Biochemist: The target is the ABC transporter domain of MacB, the macrolide export ATP-binding/permease protein of Mannheimia succiniciproducens, and the binder is a nanobody.

Target sequence: IEIKELNRYFGEGENTVHVLKNISVNIEKGDFVAIIGQSGSGKSTLMNIIGCLDTATSGSYKIDGKETNELTSDQLSDLRSQKFGFIFQRYNLLSALTAAENVALPAIYAGKSQSERLARAEELLKKLGLDGKEKNKPSELSGGQQQRVSIARALMNGGEIILADEPTGALDSHSGENVLEILRQLHSEGHTIIMVTHDKNIAASANRIIEIKDGEIIDDTQKHPVQNTVNNQSKAKSR

Starting design: QVQLQESGGGLVQPGGSLRLSCAASGTPLSALAQGWYRQAPGKERELVASIFLGIETDYAESVEGRFTISRDNVKNTLYLQMNSLKPEDTAMYYCRDNWYNSWGQGTQVTVSS

Here is the predicted structure of the unmutated complex.
Amino acid sequence: IEIKELNRYFGEGENTVHVLKNISVNIEKGDFVAIIGQSGSGKSTLMNIIGCLDTATSGSYKIDGKETNELTSDQLSDLRSQKFGFIFQRYNLLSALTAAENVALPAIYAGKSQSERLARAEELLKKLGLDGKEKNKPSELSGGQQQRVSIARALMNGGEIILADEPTGALDSHSGENVLEILRQLHSEGHTIIMVTHDKNIAASANRIIEIKDGEIIDDTQKHPVQNTVNNQSKAKSR
Amino acid sequence: QVQLQESGGGLVQPGGSLRLSCAASGTPLSALAQGWYRQAPGKERELVASIFLGIETDYAESVEGRFTISRDNVKNTLYLQMNSLKPEDTAMYYCRDNWYNSWGQGTQVTVSS
């Protein structure tokens, strides 16, 4: 993910609001990034643009070297379904559908049969400790279990990049820690995790913390140093 | 690839106890979900107990209150403590790491007088 001088405006004329102000940031494959900021800082707007749920007003957003500004609506929809898995604070589950049916939804447009989609959805639910609950509806599940269904849904098409908007915000501390442990496991297996939260304790689970204030990045802290150079002129500690 | 090895099965009288162990090697157990399953003669394999994140447990109704699943992260081992055993508990018992979809070979438990 490569973002350069990204801007987002809402409204027109005198009612125009400049929500994102010249955002430049690179997120590497396999990163675990927390985006923090207060309400109204623009953090969710940034996540929506990263997830191709919204389009920047100006600037460059490339994914895998490909400029998203030049994609058609159909190409963006394909990119969104193939690259991103979404986790929302309030789960966003369809109450009329079972857990397995909710998990399988993202694969409807991937051209797979219903039996293939449900079989994969059931395996994802088992991976997340919901063996035996595949036919339960959201009302029959705890909030922590509903969030695990939502996480399984995010993985249905592979979940190369997981976008999580306040993933523990509706959960008690115990259930919230369980969700964070799932995200850590996903990261350890090579998934890219981008999490939006206002809670610094939750953000501490990430390897990189980006703070946004009033539409601007004001801090970008990495727990592990980025490689300084690709040049290996010296093979020893001293030359 | 995680490799799972069950042990602790055997012949026991009704009302007795057994502790099954499932040792992981190759790679550790996943941090997420594991379970014990059993297959009685002439029946399909069924979930007996599950554990999530080493702490959240769930049990089949037929064993609730008698069986306890636990995980020891230091020993990298999953356990099933089986108390008050009944003849209907006779089965081949299997452990599974659900995240890796890895099964053990099974250990036989036989409860008879």
């Amino acid at each position: 993910i490569e973002i350069k001088e990204l801007n987002r405006y809402f409204g027109e004329g005198e009612n125009t609001v400049h929500v994102l102000k010249n955002i430049s940031v690179n997120i590497e494959k396999g990163d675990f990034v927390a985006i923090i900021g207060q309400s109204g800082s623009g953090k969710s707007t940034l996540m929506n643009i990263i997830g191709c749920l919204d389009t920047a007003t100006s600037g460059s957003y490339k994914i895998d070297g490909k400029e998203t500004n030049e994609l058609t609506s159909d190409q963006l929809s394909d990119l969104r379904s193939q690259k991103f898995g979404f986790i929302f604070q309030r789960y966003n589950l369809l109450s009329a559908l079972t857990a397995a049916e909710n998990v399988a939804l993202p694969a409807i447009y991937a051209g797979k049969s219903q039996s293939e989609r449900l079989a994969r959805a059931e395996e994802l639910l088992k991976k997340l400790g919901l063996d035996g609950k595949e036919k339960n509806k959201p009302s029959e599940l705890s909030g922590g279990q509903q969030q695990r269904v939502s996480i399984a849904r995010a993985l249905m098409n592979g979940g190369e990049i997981i976008l999580a908007d306040e993933p523990t915000g509706a959960l008690d501390s115990h259930s919230g820690e369980n969700v964070l442990e799932i995200l850590r496991q996903l990261h350890s297996e090579g998934h890219t995790i981008i999490m939006v939260t206002h809670d610094k304790n939750i953000a501490a689970s990430a390897n990189r913390i980006i703070e946004i204030k009033d539409g601007e990045i004001i801090d970008d802290t990495q727990k592990h140093p980025v490689q300084n150079t690709v040049n290996n002129q010296s093979k020893a500690k001293s030359r | 690839q995680v490799q799972l090895q069950e042990s602790g099965g055997g012949l026991v009288q009704p009302g007795g106890s057994l502790r099954l162990s499932c040792a992981a090697s190759g790679t550790p157990l996943s941090a997420l979900a594991q379970g014990w399953y059993r297959q009685a003669p002439g029946k399909e394999r069924e979930l007996v107990a599950s554990i999530f994140l080493g702490i959240e447990t769930d049990y089949a109704e037929s064993v609730e209150g008698r069986f306890t699943i636990s995980r020891d992260n230091v020993k990298n081992t999953l356990y099933l403590q089986m108390n008050s055993l009944k003849p209907e508990d006779t089965a081949m018992y299997y452990c599974r790491d659900n995240w890796y979809n890895s099964w053990g070979q099974g250990t036989q438990v036989t409860v008879s007088s």

How does the nanobody sit?

Structural biologist: Every structure and binding outcome here is computed, not measured. Numbering is sequential along each chain, not by antibody convention, and residues from 123 upward are the target's.

The nanobody lies across helices and an adjoining loop. Leu32 in CDR1 rests on target Ile182 and Gln185. CDR2 supplies hydrophobic contacts through Phe52, Leu53 and Ile55, while Glu56 and Asp58 pair with target Arg148 and Lys133. In CDR3, Arg96 pairs with target Glu123, and Trp99 lies against Lys127, Gln185, Leu186 and Glu189. Framework Tyr37 hydrogen-bonds to target Asp131. This is our baseline until a design beats it.

Biochemist: What happens with p.Phe52Gln and, in CDR3, p.Asn98Tyr?

Structural biologist: Predicted binding is reduced. Phe52 sits against target Leu128, Gly129, Arg148 and Ile182, whereas Asn98 only grazes the surface. The mutant cannot be placed reliably. Losing the aromatic ring is a plausible cause, but the two mutations are not separated.

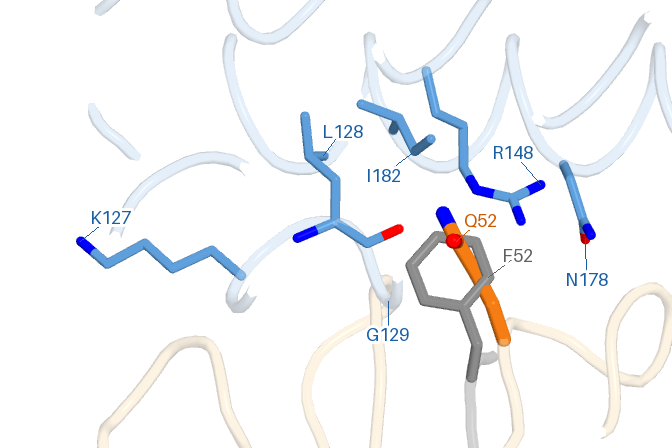
The p.Phe52Gln site, with the old side chain gray, the new one orange, and target residues including Leu128, Arg148 and Ile182 blue. Only one of the repeated predictions is pictured each time, with dashes for its possible hydrogen bonds; the description keeps to bonds found in a majority of the models.

Biochemist: And p.Leu32Val?

Structural biologist: Predicted binding is essentially unchanged, so leucine stays. The shorter valine trades target Ile182 and Gln185 for Leu128, apparently an even exchange.

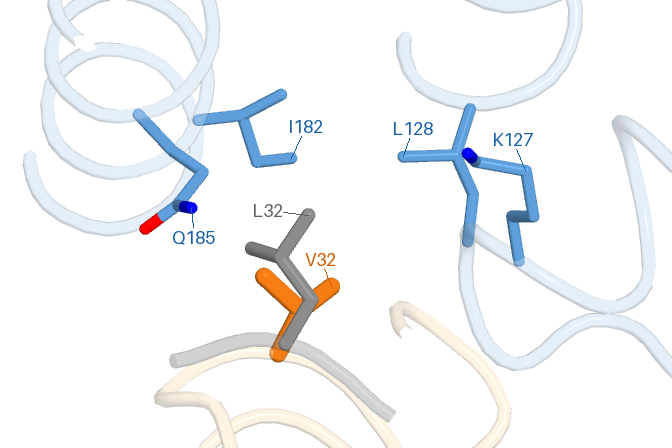
Mutation p.Leu32Val beside target Leu128, Ile182 and Gln185.

Biochemist: What about p.Arg96Leu?

Structural biologist: That design comes out behind in the prediction, with no dependable pose. Leucine cannot replace arginine's salt bridge to target Glu123, which seems to outweigh any repulsion from nearby Lys126.

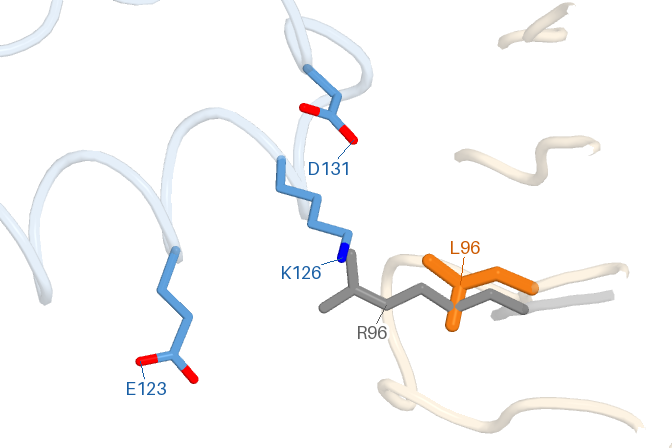
Mutation p.Arg96Leu with target Glu123, Lys126 and Asp131.

Biochemist: And p.Arg96Lys, which keeps the charge?

Structural biologist: Predicted binding is reduced here too, and the placement is again uncertain. Charge alone appears insufficient; pairing with target Glu123 may require arginine's reach and its flat, hydrogen-bonding guanidinium group.

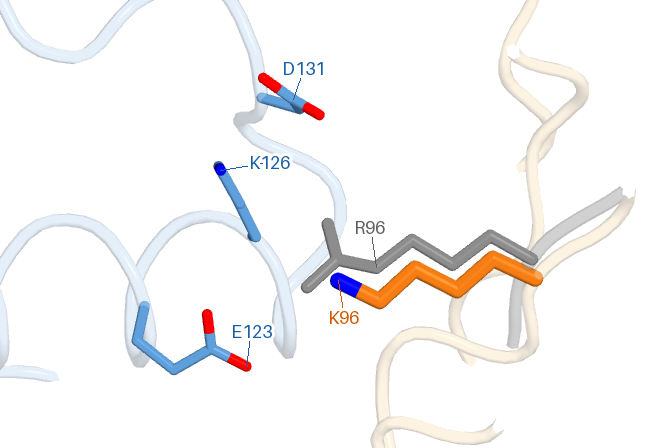
Mutation p.Arg96Lys with target Glu123, Lys126 and Asp131.

Biochemist: How does p.Ile55Arg fare?

Structural biologist: It comes out ahead in the prediction and becomes the baseline. Arginine preserves isoleucine's contact with target His174 and adds a hydrogen bond to Asn178. A long chain with a polar tip probably suits this polar stretch of helix.

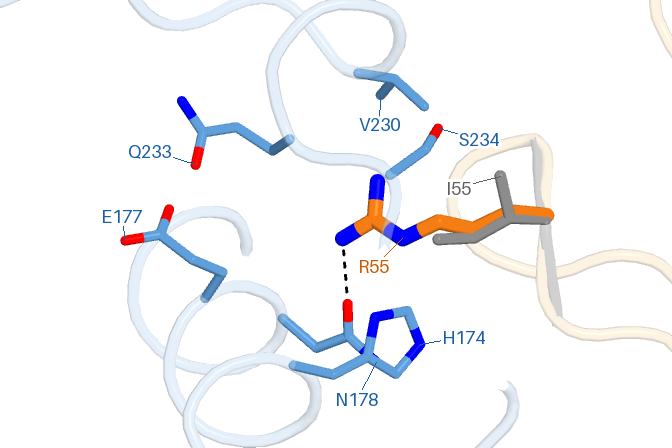
Mutation p.Ile55Arg near target His174, Glu177 and Asn178, with the old binder laid onto the new pose.

Biochemist: What does p.Leu53Arg do?

Structural biologist: Predicted binding is improved, and the baseline now carries both new arginines. Like leucine, Arg53 lies against target Asn178 and Glu181, but it also hydrogen-bonds to Asn178. Arg55 moves its hydrogen bond to His174, while Phe52 gains contact with Asn178 and Trp99 with Leu128. The acidic surroundings may also favor arginine, although it forms no salt bridge.

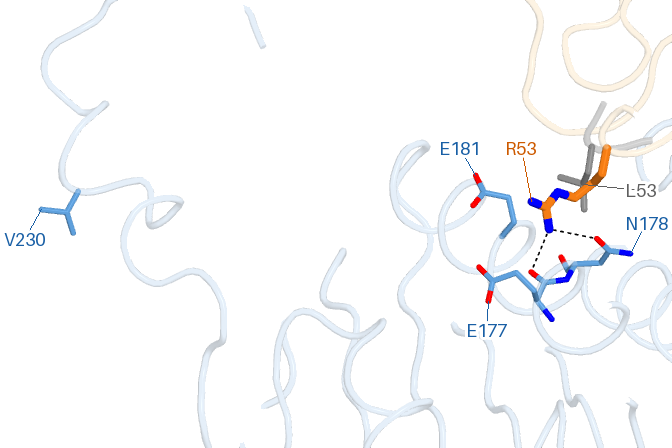
Mutation p.Leu53Arg beside target Glu177, Asn178 and Glu181.

Biochemist: How about p.Leu32Phe with p.Asn98Thr?

Structural biologist: The pair falls behind in the prediction. Phe32 adds contact with target Glu181, and Thr98 touches Lys126 as asparagine does. However, binder Ala31 loses Glu181, Phe52 loses Ile182, and Trp99 loses its backbone hydrogen bond to Lys127. The bulky ring may unsettle its neighbors, though threonine could contribute.

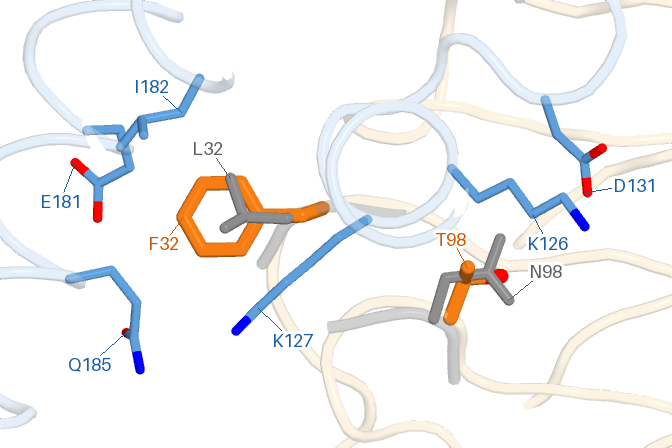
Mutations p.Leu32Phe and p.Asn98Thr with target Lys126, Glu181, Ile182 and Gln185.

Biochemist: And p.Phe52Leu?

Structural biologist: Predicted binding is reduced. Leucine retains target Arg148 and Asn178 but gives up Leu128, Gly129 and Ile182. It seems too small to span the hydrophobic patch, and new contacts from binder Arg53 and Glu56 do not compensate.

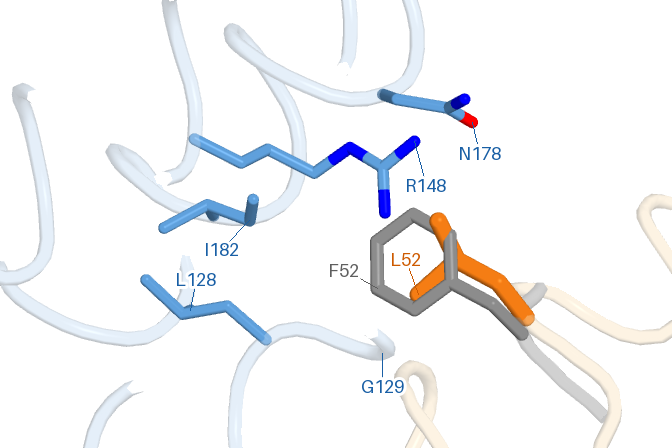
Mutation p.Phe52Leu among target Leu128, Arg148, Asn178 and Ile182.

Biochemist: What comes of p.Ala31Pro with p.Leu32Val, both in CDR1?

Structural biologist: This design comes out ahead in the prediction, and both mutations join the baseline. Pro31 keeps alanine's contact with target Glu181 and adds Gln185. Val32 only skims Ile182 and Gln185, where leucine rests firmly, while binder Trp99 gains Ile182. Proline may steady the loop as valine makes room. Valine alone is neutral on the starting design, but proline is not tested alone, so the credit goes to the pair.

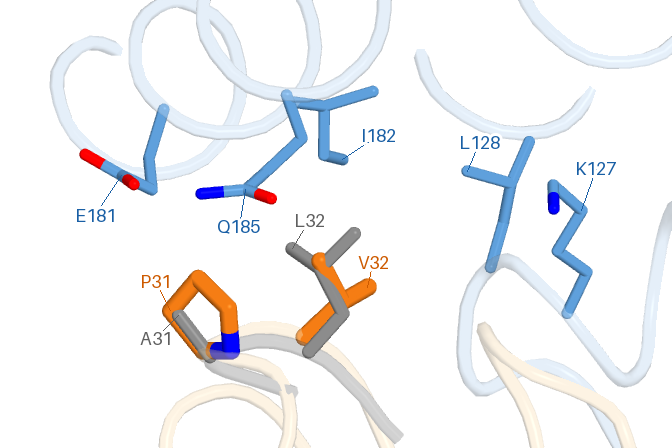
Mutations p.Ala31Pro and p.Leu32Val beside target Glu181, Ile182 and Gln185.

Biochemist: What about p.Tyr100Arg with p.Asn101Gly, in CDR3?

Structural biologist: The prediction is about level, and neither is kept. Tyr100 merely brushes target Gln185 and Glu189. Arg100 makes no lasting contact, nor does either residue at 101, so there is probably little to gain or lose.

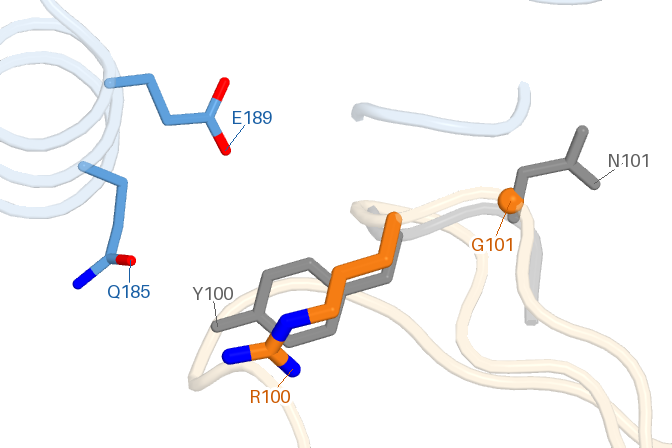
Mutations p.Tyr100Arg and p.Asn101Gly with target Gln185 and Glu189.

Biochemist: And p.Tyr100Arg alone?

Structural biologist: Predicted binding is again about unchanged, and the baseline stands. Arginine finds no steady partner, even in target Glu189, which suggests that tyrosine's light contacts are dispensable.

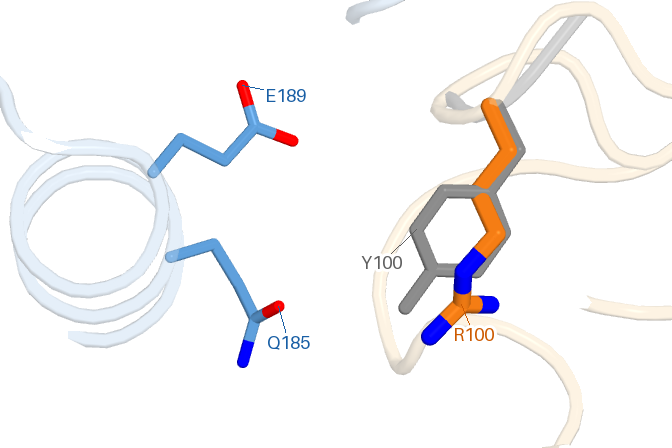
Mutation p.Tyr100Arg with target Gln185 and Glu189.

Biochemist: How does p.Val32Phe do with p.Arg53Leu?

Structural biologist: Predicted binding is greatly reduced. Phe32 presses against target Glu181, Ile182 and Gln185, while binder Pro31 loses Glu181 and Gln185, as though the ring displaces it. Leu53 lacks arginine's hydrogen bond to Asn178 and its contact with Glu181. Both mutations could contribute.

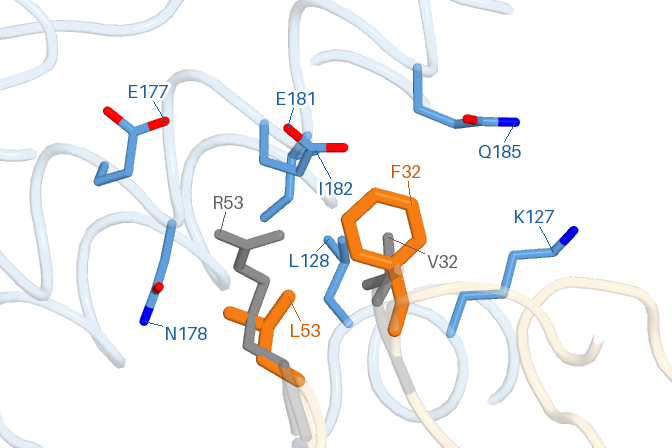
Mutations p.Val32Phe and p.Arg53Leu with target Asn178, Glu181, Ile182 and Gln185.

Biochemist: And p.Glu56Gln with p.Asn98Asp?

Structural biologist: That design comes out far behind in the prediction. Gln56 loses the salt bridge to target Arg148 and hydrogen bonds to His174 and Asn178. Asp98 loses asparagine's hydrogen bond to the Lys126 backbone, perhaps because a carboxylate cannot donate one. This pair does not show which change matters more.

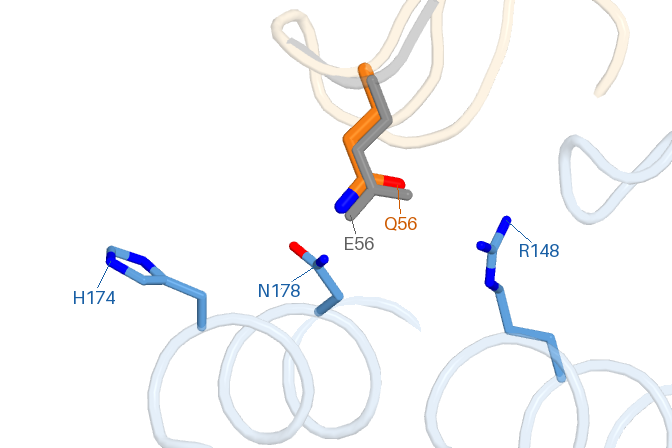
Mutation p.Glu56Gln near target Arg148, His174 and Asn178.

Biochemist: What does p.Arg53Leu do by itself?

Structural biologist: Predicted binding is reduced. Leucine still touches target Asn178 and Glu181 but cannot hydrogen-bond through its side chain. Binder Arg55 picks up that bond to Asn178 and a salt bridge to Glu181, yet Pro31 loses Glu181 and Trp99 loses Ile182. The setback is smaller than with p.Val32Phe included, suggesting that the ring carries its own cost.

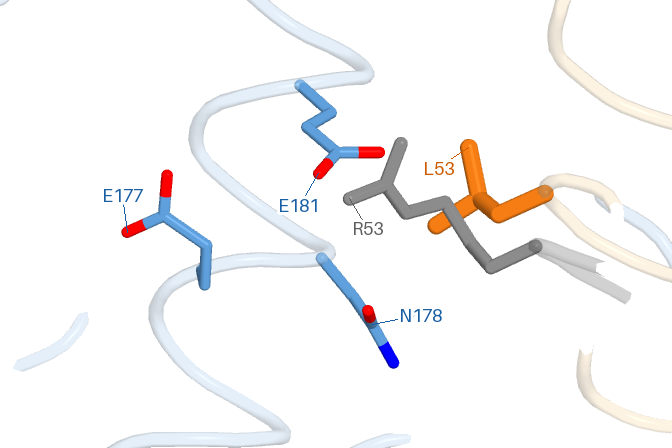
Mutation p.Arg53Leu beside target Glu177, Asn178 and Glu181.

Biochemist: How about p.Arg53Lys with p.Tyr100Ser?

Structural biologist: It trails the baseline in the prediction. Lys53 lies on target Asn178 and Glu181 without arginine's hydrogen bond, and Ser100 has no stable contact. Since position 100 tolerates arginine, lysine is the likelier cause, though it is not isolated.

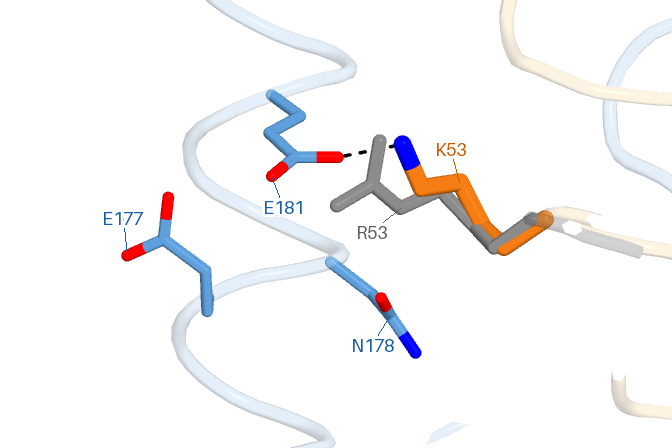
Mutation p.Arg53Lys beside target Glu177, Asn178 and Glu181.

Biochemist: And p.Glu56Asp?

Structural biologist: Predicted binding is roughly unchanged, so glutamate stays. The shorter aspartate loses the salt bridge to target Arg148 and the hydrogen bonds, scarcely reaching His174. The contacts do not explain this tolerance. Perhaps nearby negative charge is enough, or perhaps Asp98 accounts for much of the loss in the Gln56 design.

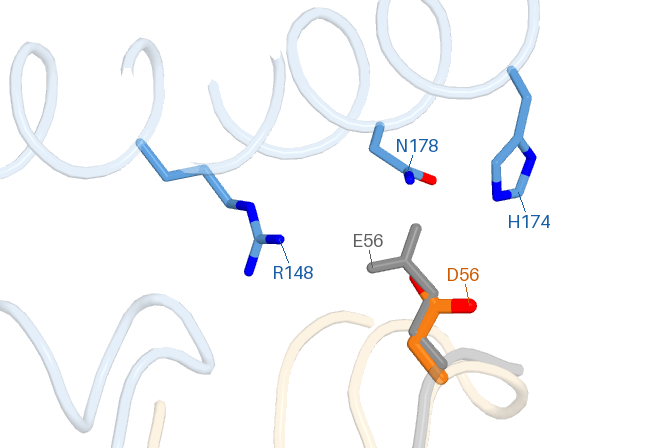
Mutation p.Glu56Asp near target Arg148, His174 and Asn178.

Biochemist: What happens with p.Phe52Tyr?

Structural biologist: It comes out behind in the prediction. Both rings contact target Leu128, Arg148, Asn178 and Ile182, so the contacts offer no explanation. Placing a hydroxyl in a partly hydrophobic site may be costly.

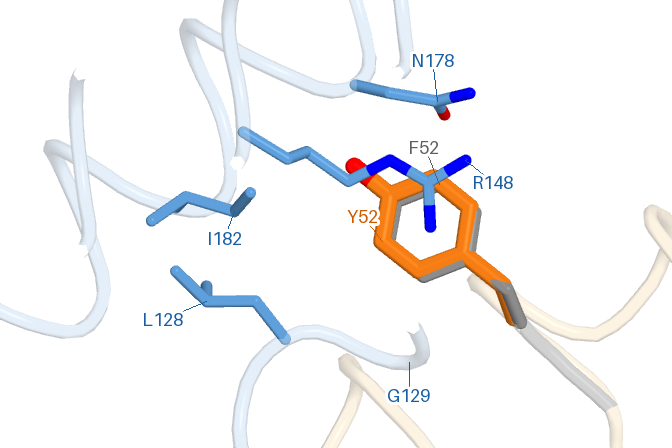
Mutation p.Phe52Tyr among target Leu128, Arg148, Asn178 and Ile182.

Biochemist: Which design is best overall?

Structural biologist: The one carrying p.Ala31Pro, p.Leu32Val, p.Leu53Arg and p.Ile55Arg. Its predicted binding is greatly improved over the start, and its interface is modelled with confidence.

Final sequence: QVQLQESGGGLVQPGGSLRLSCAASGTPLSPVAQGWYRQAPGKERELVASIFRGRETDYAESVEGRFTISRDNVKNTLYLQMNSLKPEDTAMYYCRDNWYNSWGQGTQVTVSS

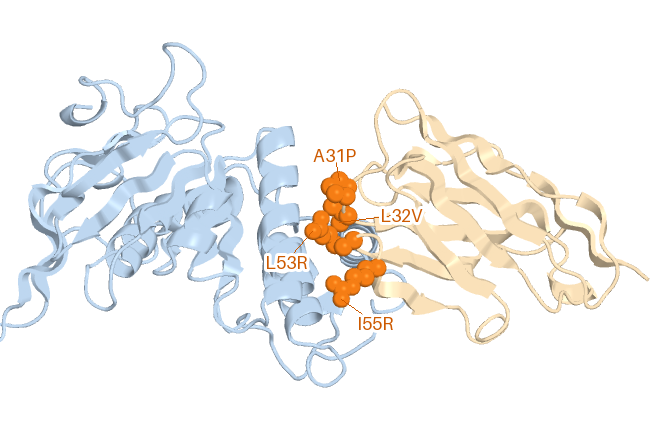
The whole final complex, with the target pale blue, the binder pale orange, and side chains that differ from the start as orange spheres.

Biochemist: So what does this target want from a binder?

Structural biologist: The predictions favor phenylalanine at binder position 52, against target Leu128 and Ile182, and arginine at 96, facing Glu123. They favor arginines at 53 and 55, which both pack and hydrogen-bond along the helix bearing His174, Asn178 and Glu181, and the compact Pro31 and Val32 pair in CDR1.

Binder Trp99, Tyr37 and Asp58 also carry the modelled interface, though no mutation tests them. Either acidic residue serves at 56. Asn98 is the cautious choice, since every design replacing it falls behind, always with a second mutation. Positions 100 and 101 seem to offer little.

The predictions argue against a bulky ring at 32, leucine at 52, 53 or 96, and even some conservative swaps: tyrosine at 52, lysine at 96 and probably lysine at 53. At those positions, shape and hydrogen-bonding geometry appear to matter beyond charge or hydrophobicity alone.